# Mutating a nanobody against YabP

The starting design is a nanobody whose CDR2 and CDR3 loops lie against strands of YabP, a sporulation protein from Bacillales.

Target: MVEPNKAKHQELHLLNRKLLDITGVLNVESFDSEEFLLQTELGAMTIRGHNLHIKNLNLEQGLVSIEGTVNSLSYLDPGSNSSSKGLLGKLFR

Starting nanobody: QVQLVESGGGSVQAGGSLRLSCAASGNLSNFDAMGWFRQGPGKEREGVASILISYDLTYYTDSVKGRFTISQDNAKNTIYLQMNSLKPEDTAMYFCAGVVRPGGFSLRPRHYDYWGRGTQVTVSS

This is the structural model for those sequences.
Amino acid sequence: MVEPNKAKHQELHLLNRKLLDITGVLNVESFDSEEFLLQTELGAMTIRGHNLHIKNLNLEQGLVSIEGTVNSLSYLDPGSNSSSKGLLGKLFR
Amino acid sequence: QVQLVESGGGSVQAGGSLRLSCAASGNLSNFDAMGWFRQGPGKEREGVASILISYDLTYYTDSVKGRFTISQDNAKNTIYLQMNSLKPEDTAMYFCAGVVRPGGFSLRPRHYDYWGRGTQVTVSS
Repeated sequence: MVEPNKAKHQELHLLNRKLLDITGVLNVESFDSEEFLLQTELGAMTIRGHNLHIKNLNLEQGLVSIEGTVNSLSYLDPGSNSSSKGLLGKLFR
Repeated sequence: QVQLVESGGGSVQAGGSLRLSCAASGNLSNFDAMGWFRQGPGKEREGVASILISYDLTYYTDSVKGRFTISQDNAKNTIYLQMNSLKPEDTAMYFCAGVVRPGGFSLRPRHYDYWGRGTQVTVSS
């Protein structure tokens, strides 16, 4: 067996810019109080903000809850990866 | 004062395996995250694997994914790095690192405050 019952499915629910619930999360690559970098079923995603932290984590069900002040959420292209980002960040950020 | 002591390094031929250990002087639960890093000759220190202690969440750099496994044993206050299918490119000084303040985990060396002195891994072709 393979995938039990799943088409790719992701929901983002943001309450008052302070509580972000995300489904379809495969892994957490890194995070600190200013940024999360997630691997998701629909691609890599960055979440930027202030005082960010994990409120709840259940990767078996693909769930992540982030609390703090959320400024932005961005999907990354499949061709954008963390190792390339370091070099490009030096040139363009 | 927290201390981290690595062991298990050595010389091995390509295709071989080694298991590194990092013993912490305090409880592992005092760490938010820990990780393994390596520095090859003439290269900058790079992240290999990280673990978020309370969630047992792991992340690996691409070059070791599928070959290396980070794990923890809270009873022994130790994290491990099982290294399989070793390649000459894996030759490096391997360091254990930890951070106690809440705030996440990363493969970036600057995220970590506590470091061991390292253990050498040499993989010959």

Numbering runs sequentially along each chain, with no antibody scheme. In CDR2, Leu52 rests on target Phe31, Tyr55 on target Ile54 and Leu57, and Tyr59 on target Asn27 and Glu29. The nanobody's own Leu57 meets target Val28, Leu57 and Leu59. In CDR3, Phe105 lies against target Phe31, and their backbones hydrogen-bond.

All structures and binding outcomes here are computed predictions, not laboratory measurements. Each variant is built on and compared with the current lead, initially this design.

## Lysine in place of Gly104

What does a positive charge do at this CDR3 position? It makes a far poorer predicted binder. Gly104 only grazes target Phe31, and with lysine the nanobody has no reliable pose. The charge may be unwelcome beside that aromatic ring.

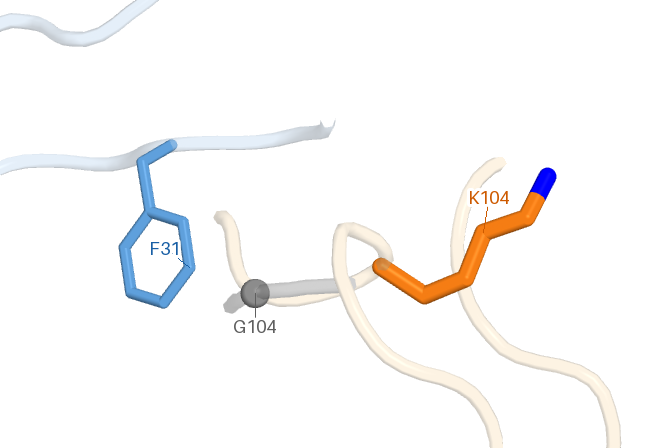
Lysine (orange) in place of Gly104 (gray), overlaid on the earlier pose, with target Phe31 (blue). Dashes in these pictures mark polar contacts in a single prediction; the text counts only contacts that most of the models share.

## Glutamine in place of Phe105

Can an amide replace this CDR3 ring? The variant is a much poorer predicted binder, with no dependable pose. Glutamine could still offer the backbone hydrogen bond to target Phe31, so lost aromatic packing is the likelier cause.

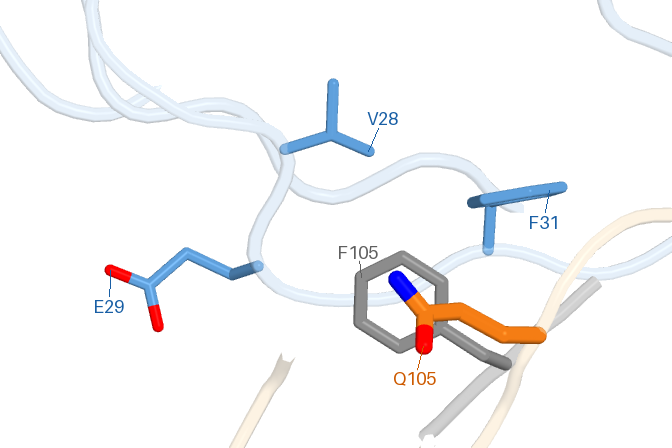
Glutamine in place of Phe105, with target Val28, Glu29 and Phe31.

## Histidine in place of Tyr55

How does a smaller ring fare in CDR2? Predicted binding is far poorer. Tyrosine covers target Ile54 and Leu57, whereas the variant cannot be placed confidently. Histidine may be too small and polar for that hydrophobic patch.

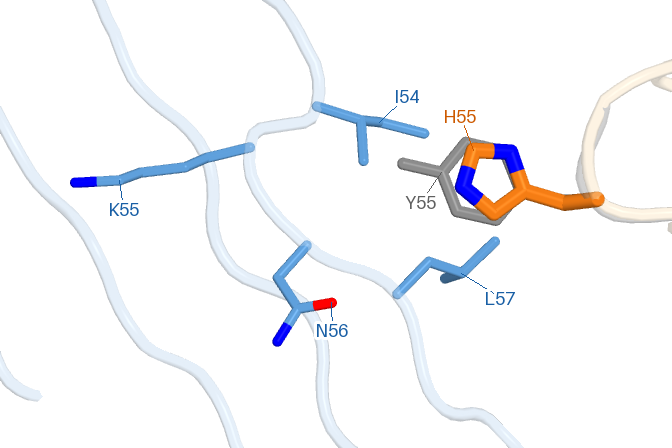
Histidine in place of Tyr55, overlaid on the earlier pose, with target Ile54 through Leu57.

## Methionine in place of Gly104

What if this side chain is long but uncharged? Predicted binding is about the same, and glycine stays. Methionine still brushes target Phe31 and just reaches target Asp32, apparently burying too little to matter.

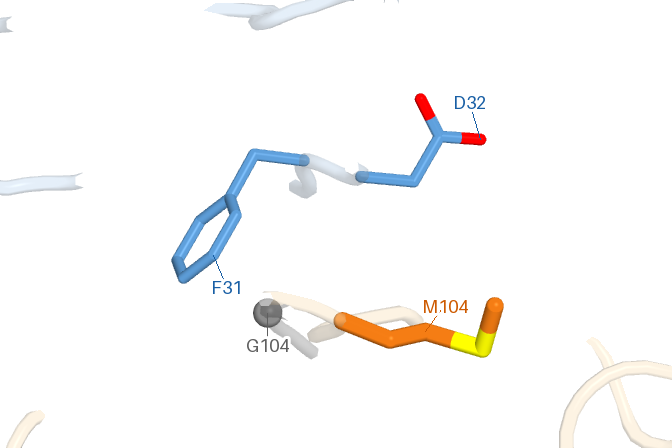
Methionine in place of Gly104, with target Phe31 and Asp32.

## Tyrosine in place of Gly103

What does a ring do at the neighbouring CDR3 position? It gives a far poorer predicted binder. Glycine skims target Phe31, Asp32 and Ser33, while tyrosine leaves no trustworthy pose. The loop may need glycine's small size or backbone freedom.

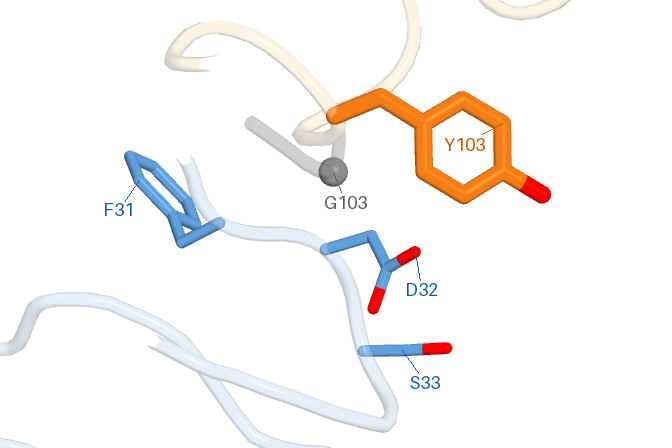
Tyrosine in place of Gly103, overlaid on the earlier pose, with target Phe31, Asp32 and Ser33.

## Methionine in place of Leu52

Are these hydrophobic residues interchangeable in CDR2? No, the variant is a poorer predicted binder. Leucine sits against target Phe31, but with methionine the pose is uncertain. A branched, less flexible side chain may fit the ring better.

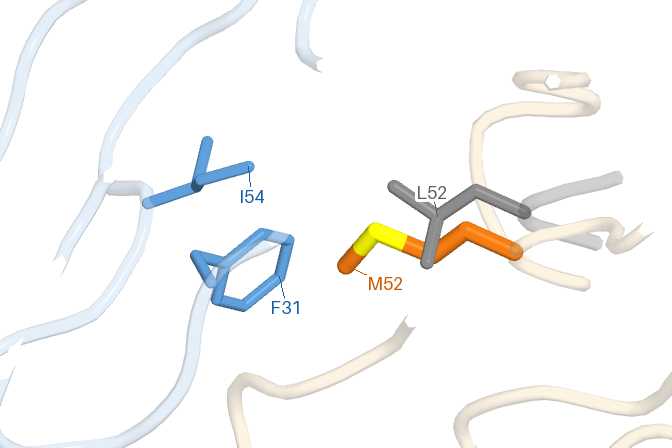
Methionine in place of nanobody Leu52, with target Phe31 and Ile54.

## Isoleucine in place of Gly104

Does branching matter here? Predicted binding is essentially unchanged, so the current lead stands. Isoleucine keeps the faint contact with target Phe31 and also grazes target Asp32. Nanobody Phe105 gains packing against target Val28, without evident benefit.

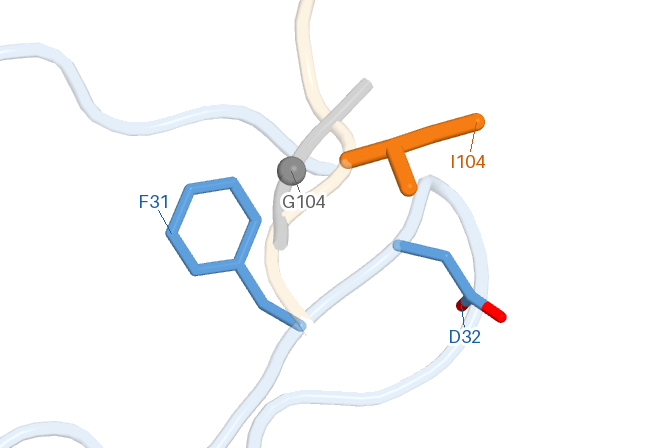
Isoleucine in place of Gly104, with target Phe31 and Asp32.

## Proline in place of Gly103

What comes of stiffening CDR3 here? The result is a much poorer predicted binder. Glycine's light contacts with target Phe31 through Ser33 give way to an uncertain pose. Proline may forbid a backbone shape that glycine allows.

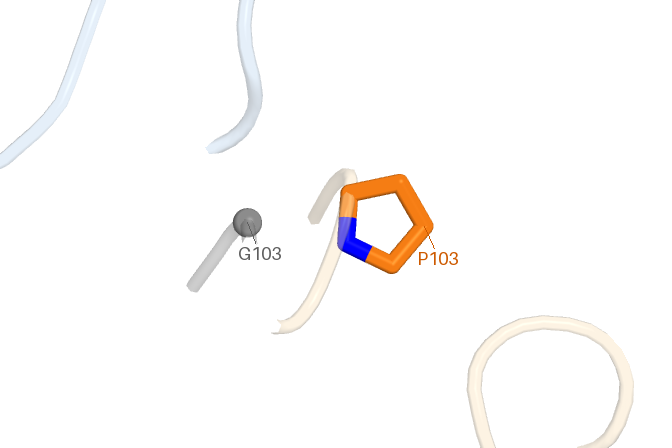
Proline in place of Gly103, with no target residue near enough to draw.

## Glutamate in place of Asp113

Does lengthening this CDR3 acid matter? Yes, it makes a far poorer predicted binder, lacking a reliable pose. Asp113 has no steady contact with the target, so contacts do not explain the loss. It might support the loop's shape.

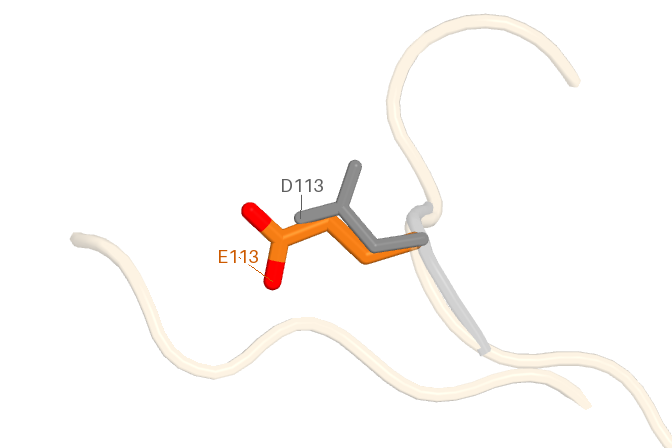
Glutamate in place of Asp113, overlaid on the earlier pose, with no target residue near enough to draw.

## Proline in place of Ser106

How does rigidity suit this part of CDR3? Predicted binding is much poorer. Serine lightly touches target Ser30, and the variant finds no convincing pose. Proline may distort the adjacent Phe105 backbone, which bonds to target Phe31.

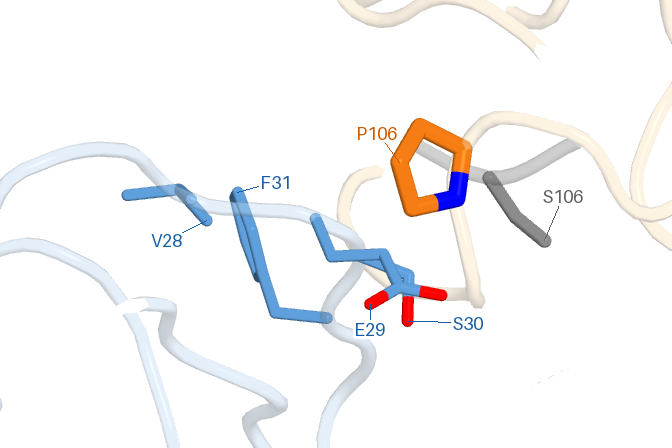
Proline in place of Ser106, overlaid on the earlier pose, with target Val28 through Phe31.

## Serine in place of Gly104

What about a small polar side chain? It gives a comparable predicted binder and is not kept. Where glycine grazed target Phe31, serine settles against target Asp32, a contact that seems to add little.

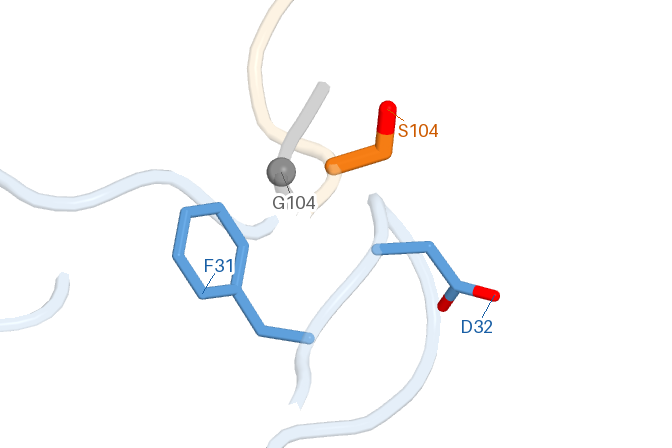
Serine in place of Gly104, with target Phe31 and Asp32.

## Asparagine in place of Gly103

Can asparagine, common in turns, stand in for glycine? The variant is a far poorer predicted binder. The loop no longer sits reliably beside target Phe31 through Ser33. With tyrosine, proline and asparagine all disfavoured, glycine itself seems to matter.

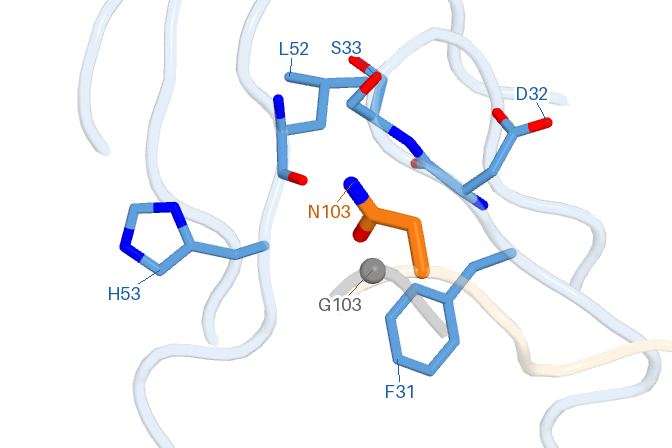
Asparagine in place of Gly103, overlaid on the earlier pose, with target Phe31, Asp32, Ser33, Leu52 and His53.

## Leucine in place of Tyr55

How does an aliphatic residue serve at this CDR2 position? It yields a much poorer predicted binder, with no secure pose. Since histidine also loses, target Ile54 and Leu57 probably favour tyrosine's broad ring, though its hydroxyl could contribute too.

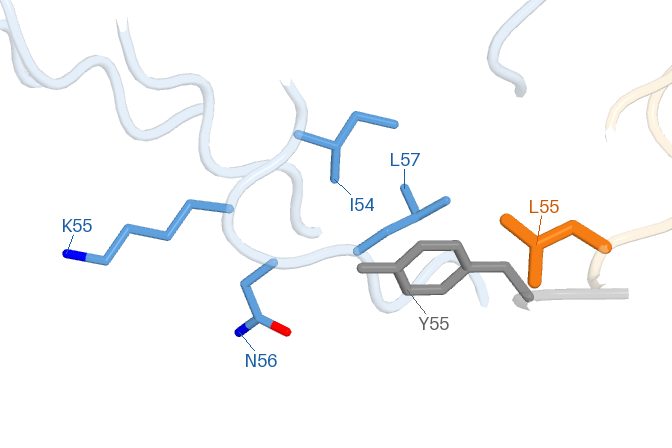
Leucine in place of Tyr55, with target Ile54 through Leu57.

## Tyrosine in place of Leu57

What does a hydroxyl-bearing ring do here in CDR2? The variant is a better predicted binder and becomes the current lead. Tyrosine preserves leucine's packing against target Val28, Leu57 and Leu59, and adds hydrogen bonds to target Asn27 and the Val28 backbone. It likely suits a hydrophobic patch with polar groups at its rim.

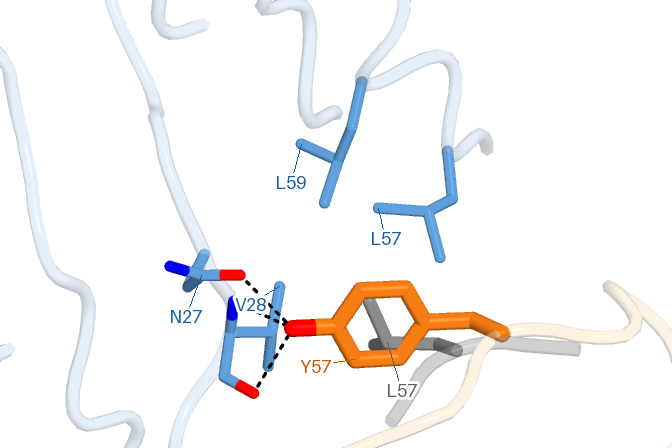
Tyrosine in place of nanobody Leu57, with target Asn27, Val28, Leu57 and Leu59.

## Isoleucine in place of His111

What if this CDR3 residue turns hydrophobic? A better predicted binder results, and Ile111 joins Tyr57 in the current lead. Histidine brushed target Phe31 and Asp32, whereas isoleucine has no steady target contact, and nanobody Tyr59 loses a hydrogen bond to target Gln39. These contacts do not explain the gain, which might arise within the nanobody.

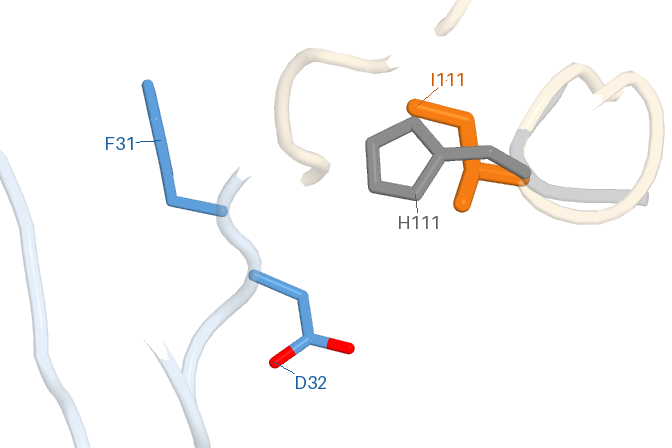
Isoleucine in place of His111, with target Phe31 and Asp32.

## Alanine in place of Gly104

How does the current lead take an added methyl group? The variant is a poorer predicted binder, so glycine remains. Both residues graze target Phe31 and Asp32, leaving the loss unexplained. Larger residues were tolerated here, but before Tyr57 and Ile111 were present.

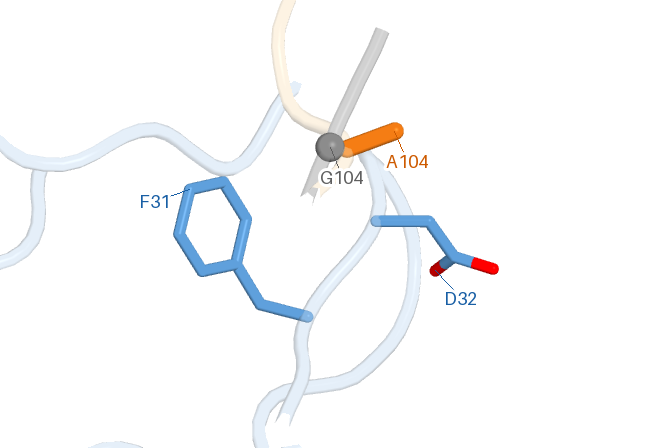
Alanine in place of Gly104, with target Phe31 and Asp32.

## Proline in place of Ser106, alongside Tyr57 and Ile111

Does this mutation behave differently in the current lead? No, it again makes a far poorer predicted binder. Serine now skims target Glu29 and Ser30, and proline leaves the pose unresolved. The repeat supports a backbone constraint beside nanobody Phe105.

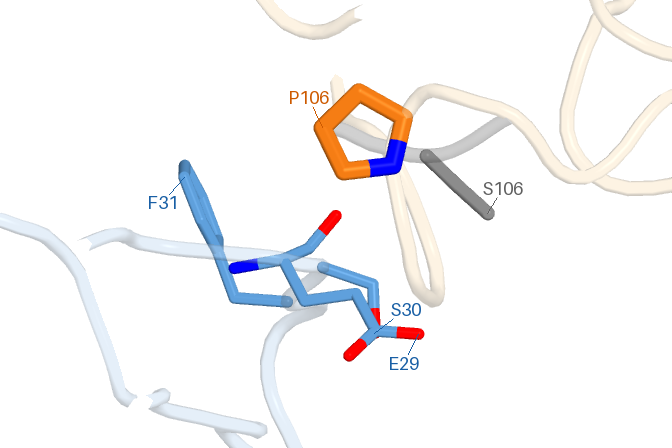
Proline in place of Ser106, overlaid on the earlier pose, with target Glu29, Ser30 and Phe31.

## Asparagine in place of Asp32

What does removing this CDR1 charge do? Predicted binding stays about level, and aspartate is retained. Either residue makes only glancing contact with target Phe31, suggesting that the charge matters little.

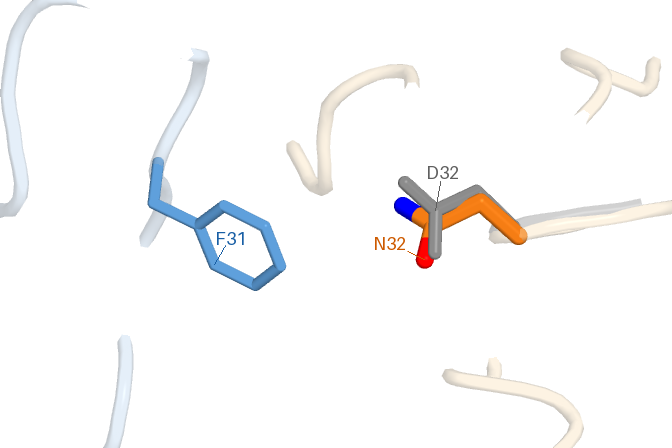
Asparagine in place of nanobody Asp32, with target Phe31.

## What YabP wants from a binder

The best design carries tyrosine in place of Leu57 and isoleucine in place of His111. It is a far better predicted binder than the start, and its interface is modelled with moderate confidence.

Final nanobody: QVQLVESGGGSVQAGGSLRLSCAASGNLSNFDAMGWFRQGPGKEREGVASILISYDYTYYTDSVKGRFTISQDNAKNTIYLQMNSLKPEDTAMYFCAGVVRPGGFSLRPRIYDYWGRGTQVTVSS

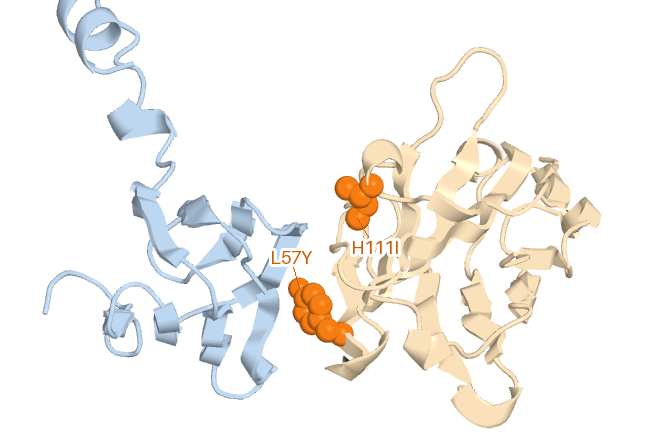
The final complex, with the target pale blue, the nanobody pale orange and the mutated side chains as orange spheres.

The predictions favour hydrophobic cover for target Phe31, supplied by a branched Leu52 and an aromatic Phe105. Phe105 also bonds to the Phe31 backbone and lies against target Glu29.

They also favour tyrosines in CDR2, combining broad packing with hydrogen bonds. Tyr55 covers target Ile54, Asn56 and Leu57 and bonds to the backbone of target Ile54 and Lys55. Tyr57 covers target Val28, Leu57 and Leu59 and bonds to target Asn27 and the Val28 backbone. Tyr59, never varied, rests on target Asn27 and Glu29.

In CDR3, the predictions prefer Gly103, Ile111 and Asp113, despite little or no target contact, and nothing tried improves on Gly104. They argue against lysine or alanine at nanobody position 104, proline at 106, methionine at 52, and smaller replacements for the rings at 55 and 105.